# Side-chain substitutions in a minibinder against a Tex30-like hydrolase domain

The target is a KANL3/Tex30 alpha/beta hydrolase-like domain-containing protein from Alphaproteobacteria.

Target sequence: MTTGNIKFLFDGPEDAELTVVLAHGAGVPMDAPFMNTFAEGIANAGHRVARFEFPYMQRQRSEGKRFPPSPAPVLVERYLAVVGALGGGRGLVIGGKSLGGRIATLIANQVQAKGVVCLGYPFHPPEKPENVRIEYLKNIEAPTLILQGAEDPFGAPEEVAEYGLPDNVKITWLDGGDHHLATPEDSDISDEQNWAEGATAIAEFATGLSQSSQPDLNAEPVDSSPPD

Starting binder sequence: EYEDEEDAEFLLDALEEYKNYLIEQLYDLLEILKALQAIAENGGGSEAIQKAIPEIKKEIEEIMELLKEVEAEEEEVAAAIDEWRRRR

The predicted pose of the binder on its target:
Amino acid sequence: MTTGNIKFLFDGPEDAELTVVLAHGAGVPMDAPFMNTFAEGIANAGHRVARFEFPYMQRQRSEGKRFPPSPAPVLVERYLAVVGALGGGRGLVIGGKSLGGRIATLIANQVQAKGVVCLGYPFHPPEKPENVRIEYLKNIEAPTLILQGAEDPFGAPEEVAEYGLPDNVKITWLDGGDHHLATPEDSDISDEQNWAEGATAIAEFATGLSQSSQPDLNAEPVDSSPPD
Amino acid sequence: EYEDEEDAEFLLDALEEYKNYLIEQLYDLLEILKALQAIAENGGGSEAIQKAIPEIKKEIEEIMELLKEVEAEEEEVAAAIDEWRRRR
């Protein structure tokens, strides 16, 4: 059984009120530049960040060769173990990039997560827009923030507007962003700037949850007003 | 590996995300290889450049083989989804 070998990357204060847990996407490790930028931005705002790897990615790191993602039950088992190791979901904002974020939505109610964040949610396969994967979002109990690129082929604004997502699921659209929240080469805004803005949005979301005595299932985070 | 249609559809979505990642990696490596080969052909290039070229070619080959494996798995998973849908 390989479930007992979880390695974490931690950022931010150990005594923070909330920990934001970030799972990686299908092909990149927990310390890819995208993941580092988000973890550092959230940690600099005063939250603890925990990153981990699913077993197939842990194997890729140790063996030095690429492995495809495992089936959902294996990914779920790892994320549940991570939540348990971190003291249970009530002190956690769980989430991740694409695949990792979707797994977080699958377990969020079971672990009673404080909040959920998704970095590029894969609403549907690009070639099969009728295959919409929102069942876990429709019934998600925790406040949920999705950062989505306006040009994301896995789910664009006009498509997502038709889904009827519940009020506790908020989407922040990043102009010009793709599935990696990356900008076109000729953009005035670099990938790192776009990712830093995303990290600020997550940090403000988490701060709003810390300041509430109960999750506000029908409202945006209280502390999300940027300076003009 | 997967026990029902929902697990199979999740796996197919994950494999498509992974395939997109592999294609991006392949494209990046091909551009790097092209640049290094141009330097080496013009009589430049350190010993490090000369050693890097075959390592990059090997990685390209490994990614191409993995893409074939992923596409084959996608076909198997899609067939399983079709079979479950026919049983209804």
């Amino acid at each position: 059984m390989t479930t007992g070998n979880i390695k974490f990357l931690f950022d931010g204060p150990e005594d923070a009120e909330l920990t934001v847990v970030l799972a990686h996407g299908a092909g990149v490790p927990m310390d890819a530049p995208f993941m580092n930028t988000f973890a550092e931005g959230i940690a600099n705002a005063g939250h603890r960040v925990a990153r981990f790897e699913f077993p197939y990615m842990q194997r890729q790191r140790s063996e030095g060769k690429r492995f495809p993602p495992s089936p959902a039950p294996v990914l779920v088992e790892r994320y549940l173990a991570v939540v348990g190791a971190l003291g249970g979901g009530r002190g956690l904002v769980i989430g991740g990039k694409s695949l990792g974020g979707r797994i977080a939505t699958l377990i969020a109610n079971q672990v009673q997560a404080k909040g959920v964040v998704c970095l590029g949610y894969p609403f549907h396969p690009p070639e099969k827009p009728e295959n919409v994967r929102i069942e876990y979002l429709k019934n998600i109990e925790a406040p949920t923030l999705i950062l989505q690129g306006a040009e994301d082929p896995f789910g664009a604004p006009e498509e997502v507007a038709e889904y009827g997502l519940p009020d506790n699921v908020k989407i922040t659209w990043l102009d010009g962003g793709d599935h990696h929240l990356a900008t076109p080469e000729d953009s005035d805004i670099s990938d790192e700037q776009n990712w830093a803005e995303g990290a600020t949005a997550i940090a403000e979301f988490a701060t709003g949850l810390s300041q509430s005595s109960q999750p506000d299932l029908n409202a945006e985070p209280v502390d999300s007003s940027p300076p003009d | 590996e997967y026990e029902d249609e929902e697990d199979a559809e999740f796996l197919l979505d994950a494999l498509e995300e992974y395939k997109n990642y592999l294609i991006e990696q392949l494209y990046d490596l091909l551009e790097i290889l092209k640049a290094l080969q141009a330097i080496a052909e013009n009589g430049g290039g350190s010993e490090a450049i000369q050693k890097a070229i075959p390592e990059i070619k090997k990685e390209i080959e490994e990614i191409m083989e993995l893409l074939k494996e992923v596409e084959a798995e996608e076909e198997e998973v899609a067939a399983a989804i079709d079979e479950w849908r026919r049983r209804r």

All structures and changes in binding described here are computed predictions, and none is a laboratory measurement.

## Round 1: E1->K / Y21->K

With E1->K / Y21->K, the binder ranks far worse than the starting design, and both substitutions are dropped. In the starting complex, binder E1 rests against target P71. Y21, on the binder's first helix, covers target G27 and V28 and hydrogen-bonds to the G27 backbone.

The variant cannot be placed reliably on the target, so its contacts are unknown. Trading a flat ring for a flexible, charged chain over an uncharged surface is a plausible cause, although the charge reversal at position 1 may also contribute.

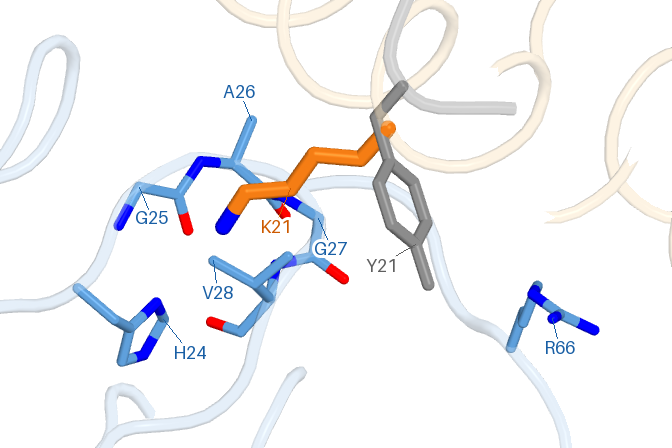
Y21->K, with the variant laid onto the earlier pose near target G27, V28 and R66, shows the old side chain in gray, the new one in orange and target residues in blue. Here and below, any dashes link polar atoms that lie close in one sampled model; only those that persist from model to model count as bonds in the text.

## Round 2: A14->Y

A14->Y is expected to give a much weaker binder and is discarded. Binder A14 points its methyl group from the first helix toward target P69, and with tyrosine there, no dependable complex emerges. Since this is the only substitution, the loss belongs to position 14. The likely explanation is steric: where a helix lies close to its partner, a large ring can hold the whole surface away.

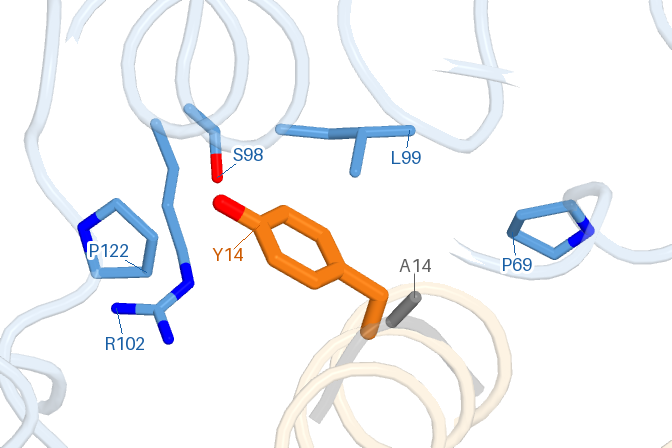
A14->Y is shown among target P69, S98, L99, R102 and P122.

## Round 3: D7->M / E9->L / Y21->F

The predicted effect of D7->M / E9->L / Y21->F is neutral, so the starting design stays in place. Binder M7 meets target P73, as the aspartate did. L9 gives up the glutamate's salt bridge to target R133 and only grazes that residue. F21 still covers target G27 and V28 but has no hydroxyl for the backbone hydrogen bond.

Neither lost polar interaction appears essential, though gains could be masking losses. Among other shifts, binder Q25 picks up a hydrogen bond to target R66.

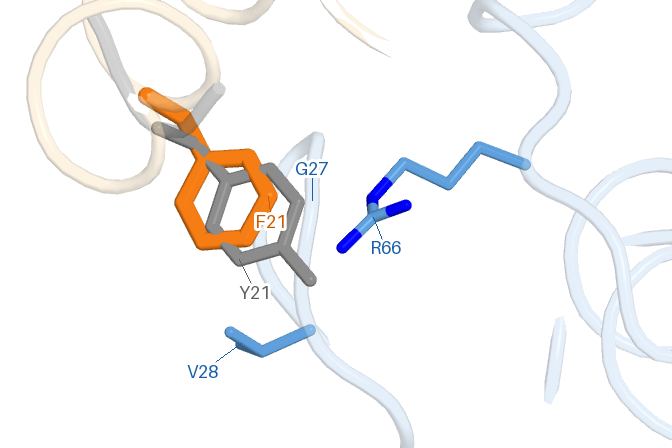
Y21->F is shown beside target G27, V28 and R66.

## Round 4: L11->Y

L11->Y ranks better than the starting design and becomes the best design so far. The binder's leucine only brushes the target loop at P69, S70 and P71, whereas tyrosine settles against S70 and P71. Binder A14 also comes into contact with target L99.

Aromatic rings pair well with proline, and the longer side chain probably closes a gap that leucine leaves open. The contrast with round 2 is instructive: the same residue type, about one helical turn away, has the opposite predicted effect, apparently because the available space differs.

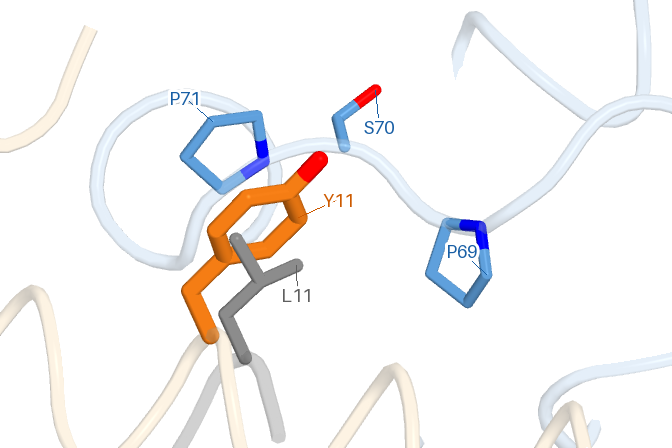
L11->Y is shown next to target P69, S70 and P71.

## Round 5: D7->Y / N20->Y / Y21->F

The binder carrying D7->Y / N20->Y / Y21->F is expected to be stronger than the round 4 design, and all three substitutions are carried forward. Where binder D7 touches only target P73, Y7 spreads across A72, P73, V76 and L106, a nonpolar patch on the target's helices. Binder N20 meets target F154 alone, while Y20 also reaches the loop prolines P126 and P153. F21 keeps its place over target G27 and V28, without the hydrogen bond.

Both new tyrosines replace short polar side chains beside hydrophobic surface, so burying more of that surface is a reasonable explanation. The round does not reveal each substitution's share.

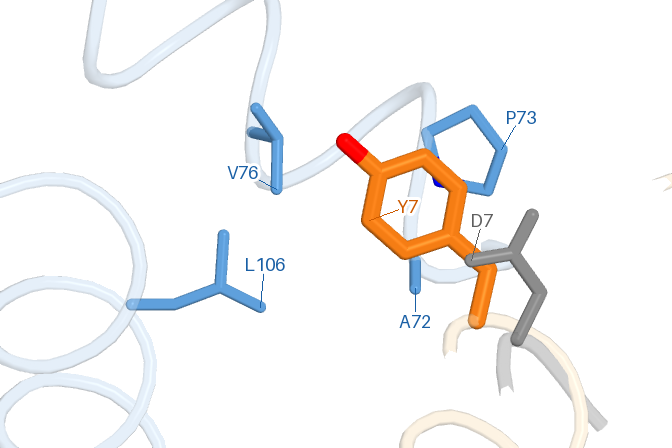
D7->Y is shown with target A72, P73, V76 and L106.

## Round 6: F10->I / E17->I

F10->I / E17->I has a positive predicted effect, and this variant takes over as the best design so far. Binder F10 contacts target A72, L99, R102, I103 and L106. The smaller I10 keeps A72 and L106 and adds Y136, while neighbouring binder Y7 loses touch with L106.

Binder E17 lies against target A26 and L99 and hydrogen-bonds to S98 and the L99 backbone. I17 gives up those bonds, retains the nonpolar contacts and adds P122. Burying a carboxylate means stripping away its water, a cost that hydrogen bonds may not repay, so isoleucine may suit this site better. A better fit at position 10 could equally contribute.

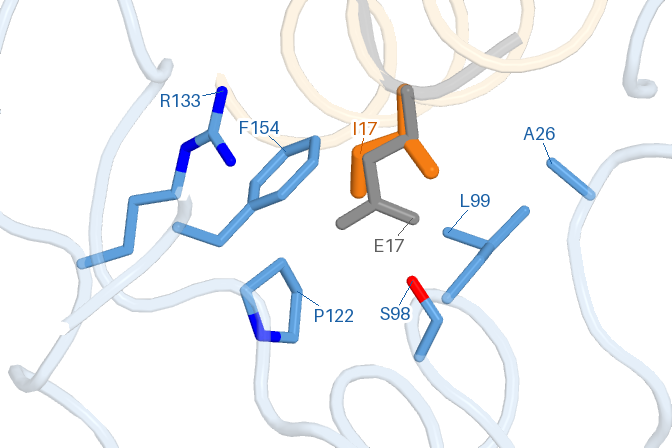
E17->I is shown among target A26, S98, L99, P122, R133 and F154.

## Round 7: D13->T / A38->E / W84->L

With D13->T / A38->E / W84->L, the binder ranks about level with the best design so far, and the substitutions are not kept. Binder D13 forms salt bridges with target R102 and R133. T13 instead leans on R102 and hydrogen-bonds to R133, while binder E9 forms a salt bridge to R133 that may partly compensate. Binder positions 38 and 84 make no lasting contact with the target, before or after.

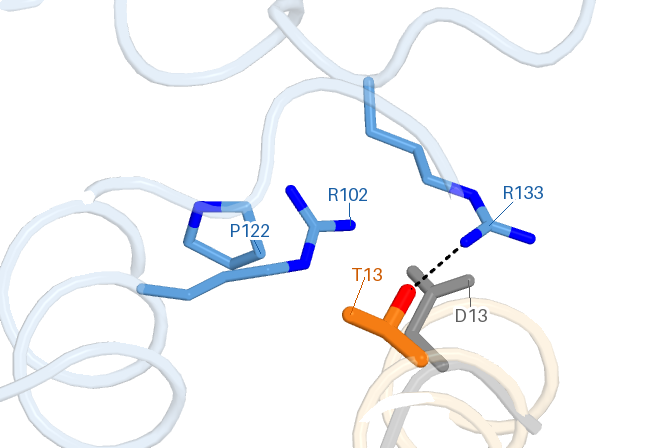
D13->T is shown near target R102, P122 and R133.

## Round 8: Y2->F / D13->T / E69->T

Y2->F / D13->T / E69->T leaves predicted binding essentially unchanged and is set aside. Binder Y2 has no stable target contact, but F2 reaches target V76, L106 and Y136. T13 trades the aspartate's salt bridges for simple contact with target R102, and binder E9 again pairs with R133. Binder position 69 stays out of the interface. The added hydrophobic contact at the edge thus brings no net advantage in this combination.

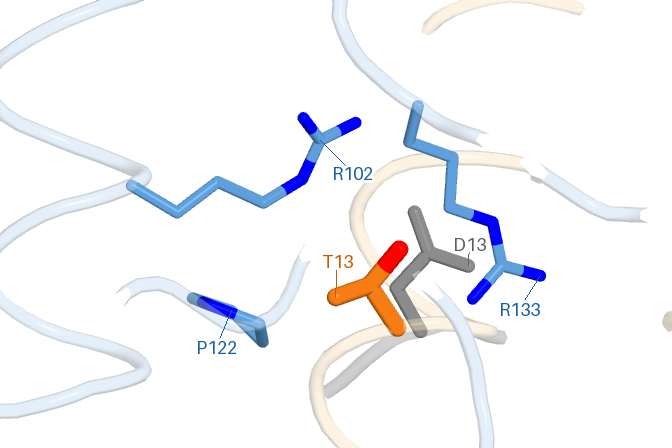
D13->T is shown with target R102, P122 and R133.

## Round 9: Y18->F

Y18->F is expected to bind about as well as the best design so far, which retains its tyrosine. Binder Y18 sits between two target loops, touching A26 and G27 in one and F67, P68 and P69 in the other. It also hydrogen-bonds to the F67 backbone. Phenylalanine preserves everything except that bond, which suggests that the hydroxyl adds little to what the ring provides.

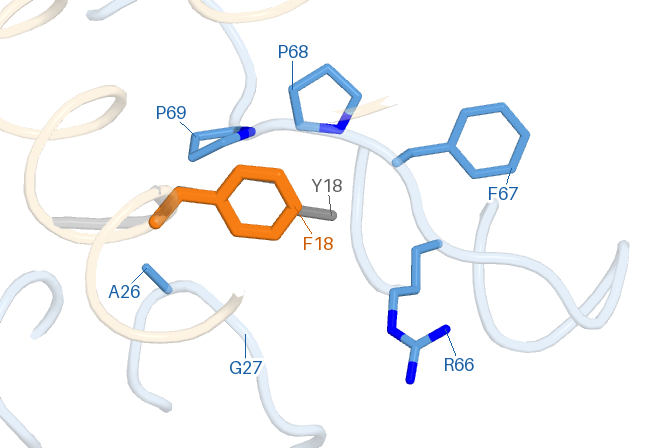
Y18->F is shown among target A26, G27, R66, F67, P68 and P69.

## Round 10: D13->T / E74->I

No appreciable change in ranking follows D13->T / E74->I, and neither substitution is adopted. Binder position 74, on the second helix, has no persistent target contact with either residue. T13 once more touches target R102 and hydrogen-bonds to R133 in place of the salt bridges.

Threonine is now tolerated here in three combinations. The charge of D13 therefore seems dispensable, perhaps because its ion pairs barely repay the cost of desolvation.

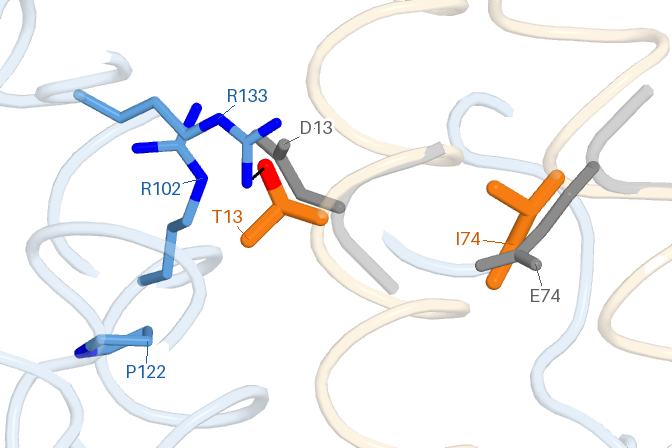
The D13->T / E74->I variant is shown near target R102, P122 and R133.

## Round 11: E6->Q / A14->S

For E6->Q / A14->S, the predicted effect is negligible, so the best design so far stands. Binder Q6 touches and hydrogen-bonds to target Y136 just as the glutamate does, an interaction that needs no charge. Binder S14 keeps the alanine's contacts with target P69 and L99. Taken with round 2, this suggests that position 14 is limited mainly by size and can accept a small polar group.

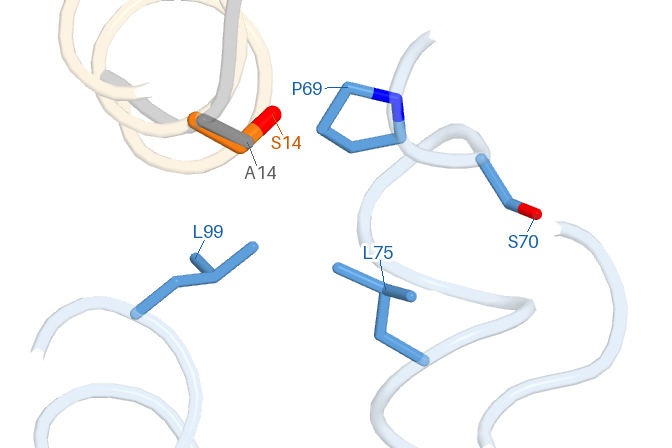
A14->S is shown beside target P69, S70, L75 and L99.

## Round 12: E5->L

The E5->L variant ranks much the same as the best design so far and is not retained. Neither side chain at this position, early in the binder's first helix, holds a contact with the target. A hydrophobic residue offers little when it has no partner surface to bury.

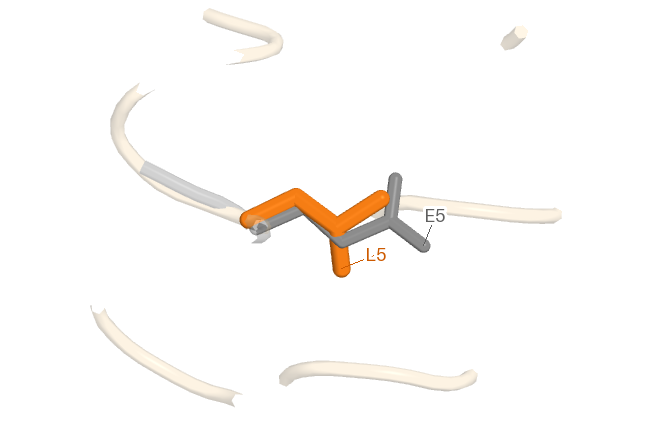
E5->L is shown on the binder, with no target residue close enough to be drawn.

## Round 13: I17->Y / Y18->K / Y20->M

I17->Y / Y18->K / Y20->M has a strongly negative predicted effect and is rejected. In the best design so far, binder I17 fits against target A26, L99 and P122, Y18 bridges two target loops, and Y20 covers target P126, P153 and F154.

The variant's position on the target is too uncertain to yield contacts. Tyrosine may be too bulky for a site that takes glutamate or isoleucine, and lysine puts a charge where only aromatic rings have otherwise been tried. With position 20 changing too, no single cause can be assigned.

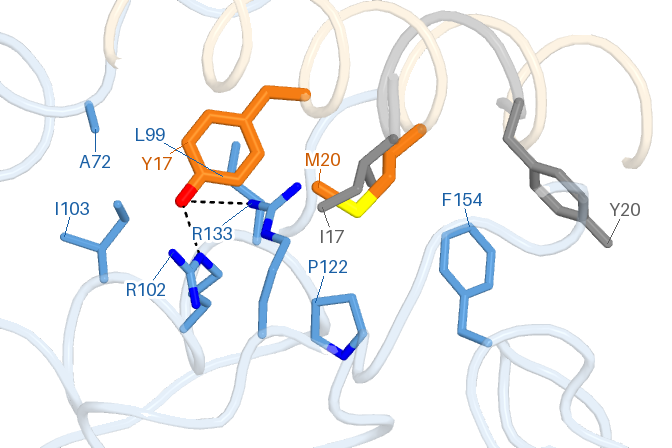
I17->Y and Y20->M are shown with target A72, L99, R102, I103, P122, R133 and F154.

## Round 14: Y2->F / Y18->F

Predicted binding holds steady with Y2->F / Y18->F, and the pair is not carried forward. Binder F18 again keeps the ring's contacts with both target loops while losing the hydrogen bond to F67. This time binder F2, like the tyrosine, finds no stable partner, so its contacts in round 8 are not a reliable feature.

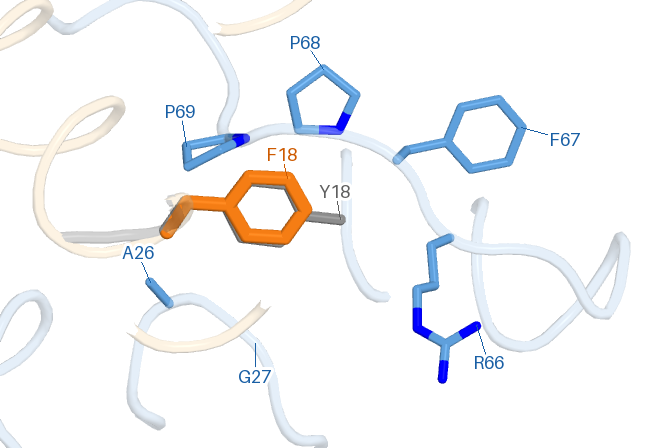
Y18->F is shown between target A26 and G27 and target F67, P68 and P69.

## Round 15: E16->K / Y20->K / L66->E

A far weaker binder is expected from E16->K / Y20->K / L66->E, and the set is discarded. Before the change, binder E16 touches target P125 and forms a salt bridge with R133, and Y20 lies over target P126, P153 and F154. Binder L66, on the second helix, rests against target R66.

No trustworthy binding mode is found for the variant. K16 could repel target R133, K20 brings a charge to a nonpolar patch, and E66 replaces a hydrophobic contact, though with a charge that might suit arginine. These effects cannot be separated.

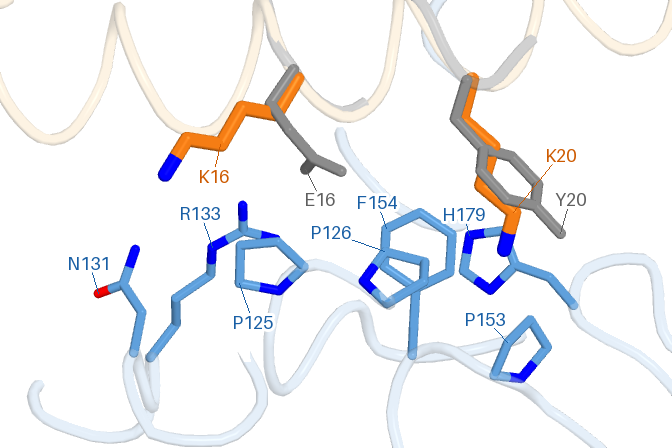
E16->K and Y20->K, with the variant laid onto the earlier pose, are shown near target P125, P126, R133, P153 and F154.

## Round 16: E16->Q / Y18->F / E59->D

E16->Q / Y18->F / E59->D ranks on a par with the best design so far, which remains unchanged. Binder Q16 loses contact with target P125 and replaces the salt bridge to R133 with a hydrogen bond. F18 keeps its ring contacts without the bond to target F67. On the binder's second helix, the shorter D59 still forms a salt bridge with target R66 but no longer lies along it. Position 16 apparently does not need a negative charge.

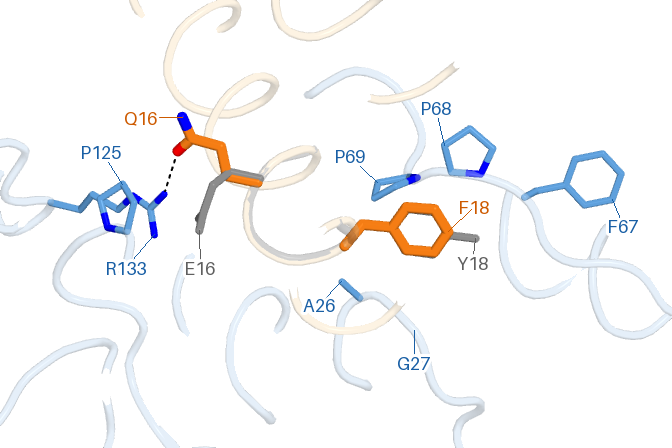
Y18->F and E16->Q are shown with target A26, G27, F67, P68, P69, P125 and R133.

## Round 17: Y20->Q

Y20->Q makes little predicted difference, and tyrosine stays. Binder Q20 keeps contact with target F154 but not with P126 or P153, and binder Q25 loses its hydrogen bond to target R66.

The ring's extra coverage therefore seems to matter little in this background. That points tentatively to D7->Y as the source of the round 5 gain, although it is never tested alone.

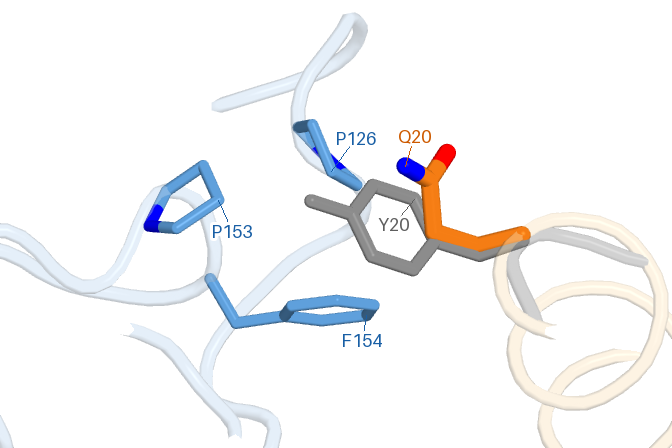
Y20->Q is shown beside target P126, P153 and F154.

## The final design

The best design overall comes from round 6 and carries D7->Y / F10->I / L11->Y / E17->I / N20->Y / Y21->F. It ranks far better than the starting design, and its interface is predicted with confidence.

Final binder sequence: EYEDEEYAEIYLDALEIYKYFLIEQLYDLLEILKALQAIAENGGGSEAIQKAIPEIKKEIEEIMELLKEVEAEEEEVAAAIDEWRRRR

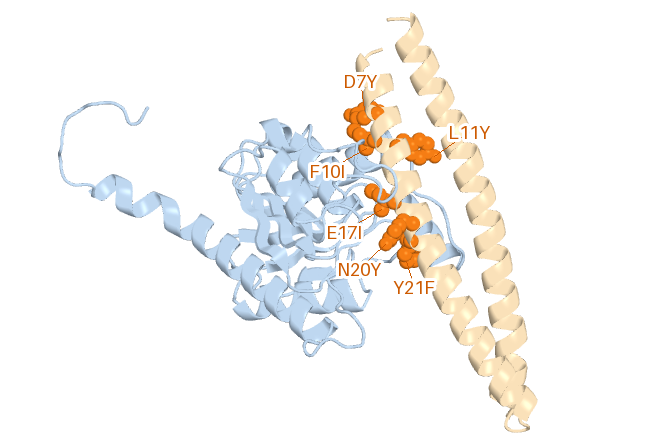
The whole final complex is shown with the target in pale blue, the binder in pale orange and the side chains that differ from the start as orange spheres.

## What this target wants from a binder

The predictions favor a largely hydrophobic face on the binder's first helix, carried by positions 7, 10, 11, 14, 17, 18 and 21. Tyrosine at 11, against target S70 and P71, is the one individually demonstrated gain. Tyrosine at 7, by target A72 and P73, and isoleucines at 10 and 17 are favored as parts of combinations. Position 14 calls for a small residue, alanine or serine, next to target P69 and L99. At 18 and 21, tyrosine and phenylalanine both serve, while 20 accepts tyrosine or glutamine.

The polar border is more forgiving. Binder positions 6, 13 and 16, facing target Y136, R102 and R133, tolerate neutral polar replacements for their acids. Binder E24 hydrogen-bonds to target H180, and Q25, E59, I63 and L66 gather around target R66, although their individual importance is untested.

Above all, the predictions argue against a bulky ring at 14. They also caution against lysine at 16, 18, 20 or 21 and tyrosine at 17, each seen only in combinations that rank far worse. Adding hydrophobic residues that never reach the target brings no predicted benefit.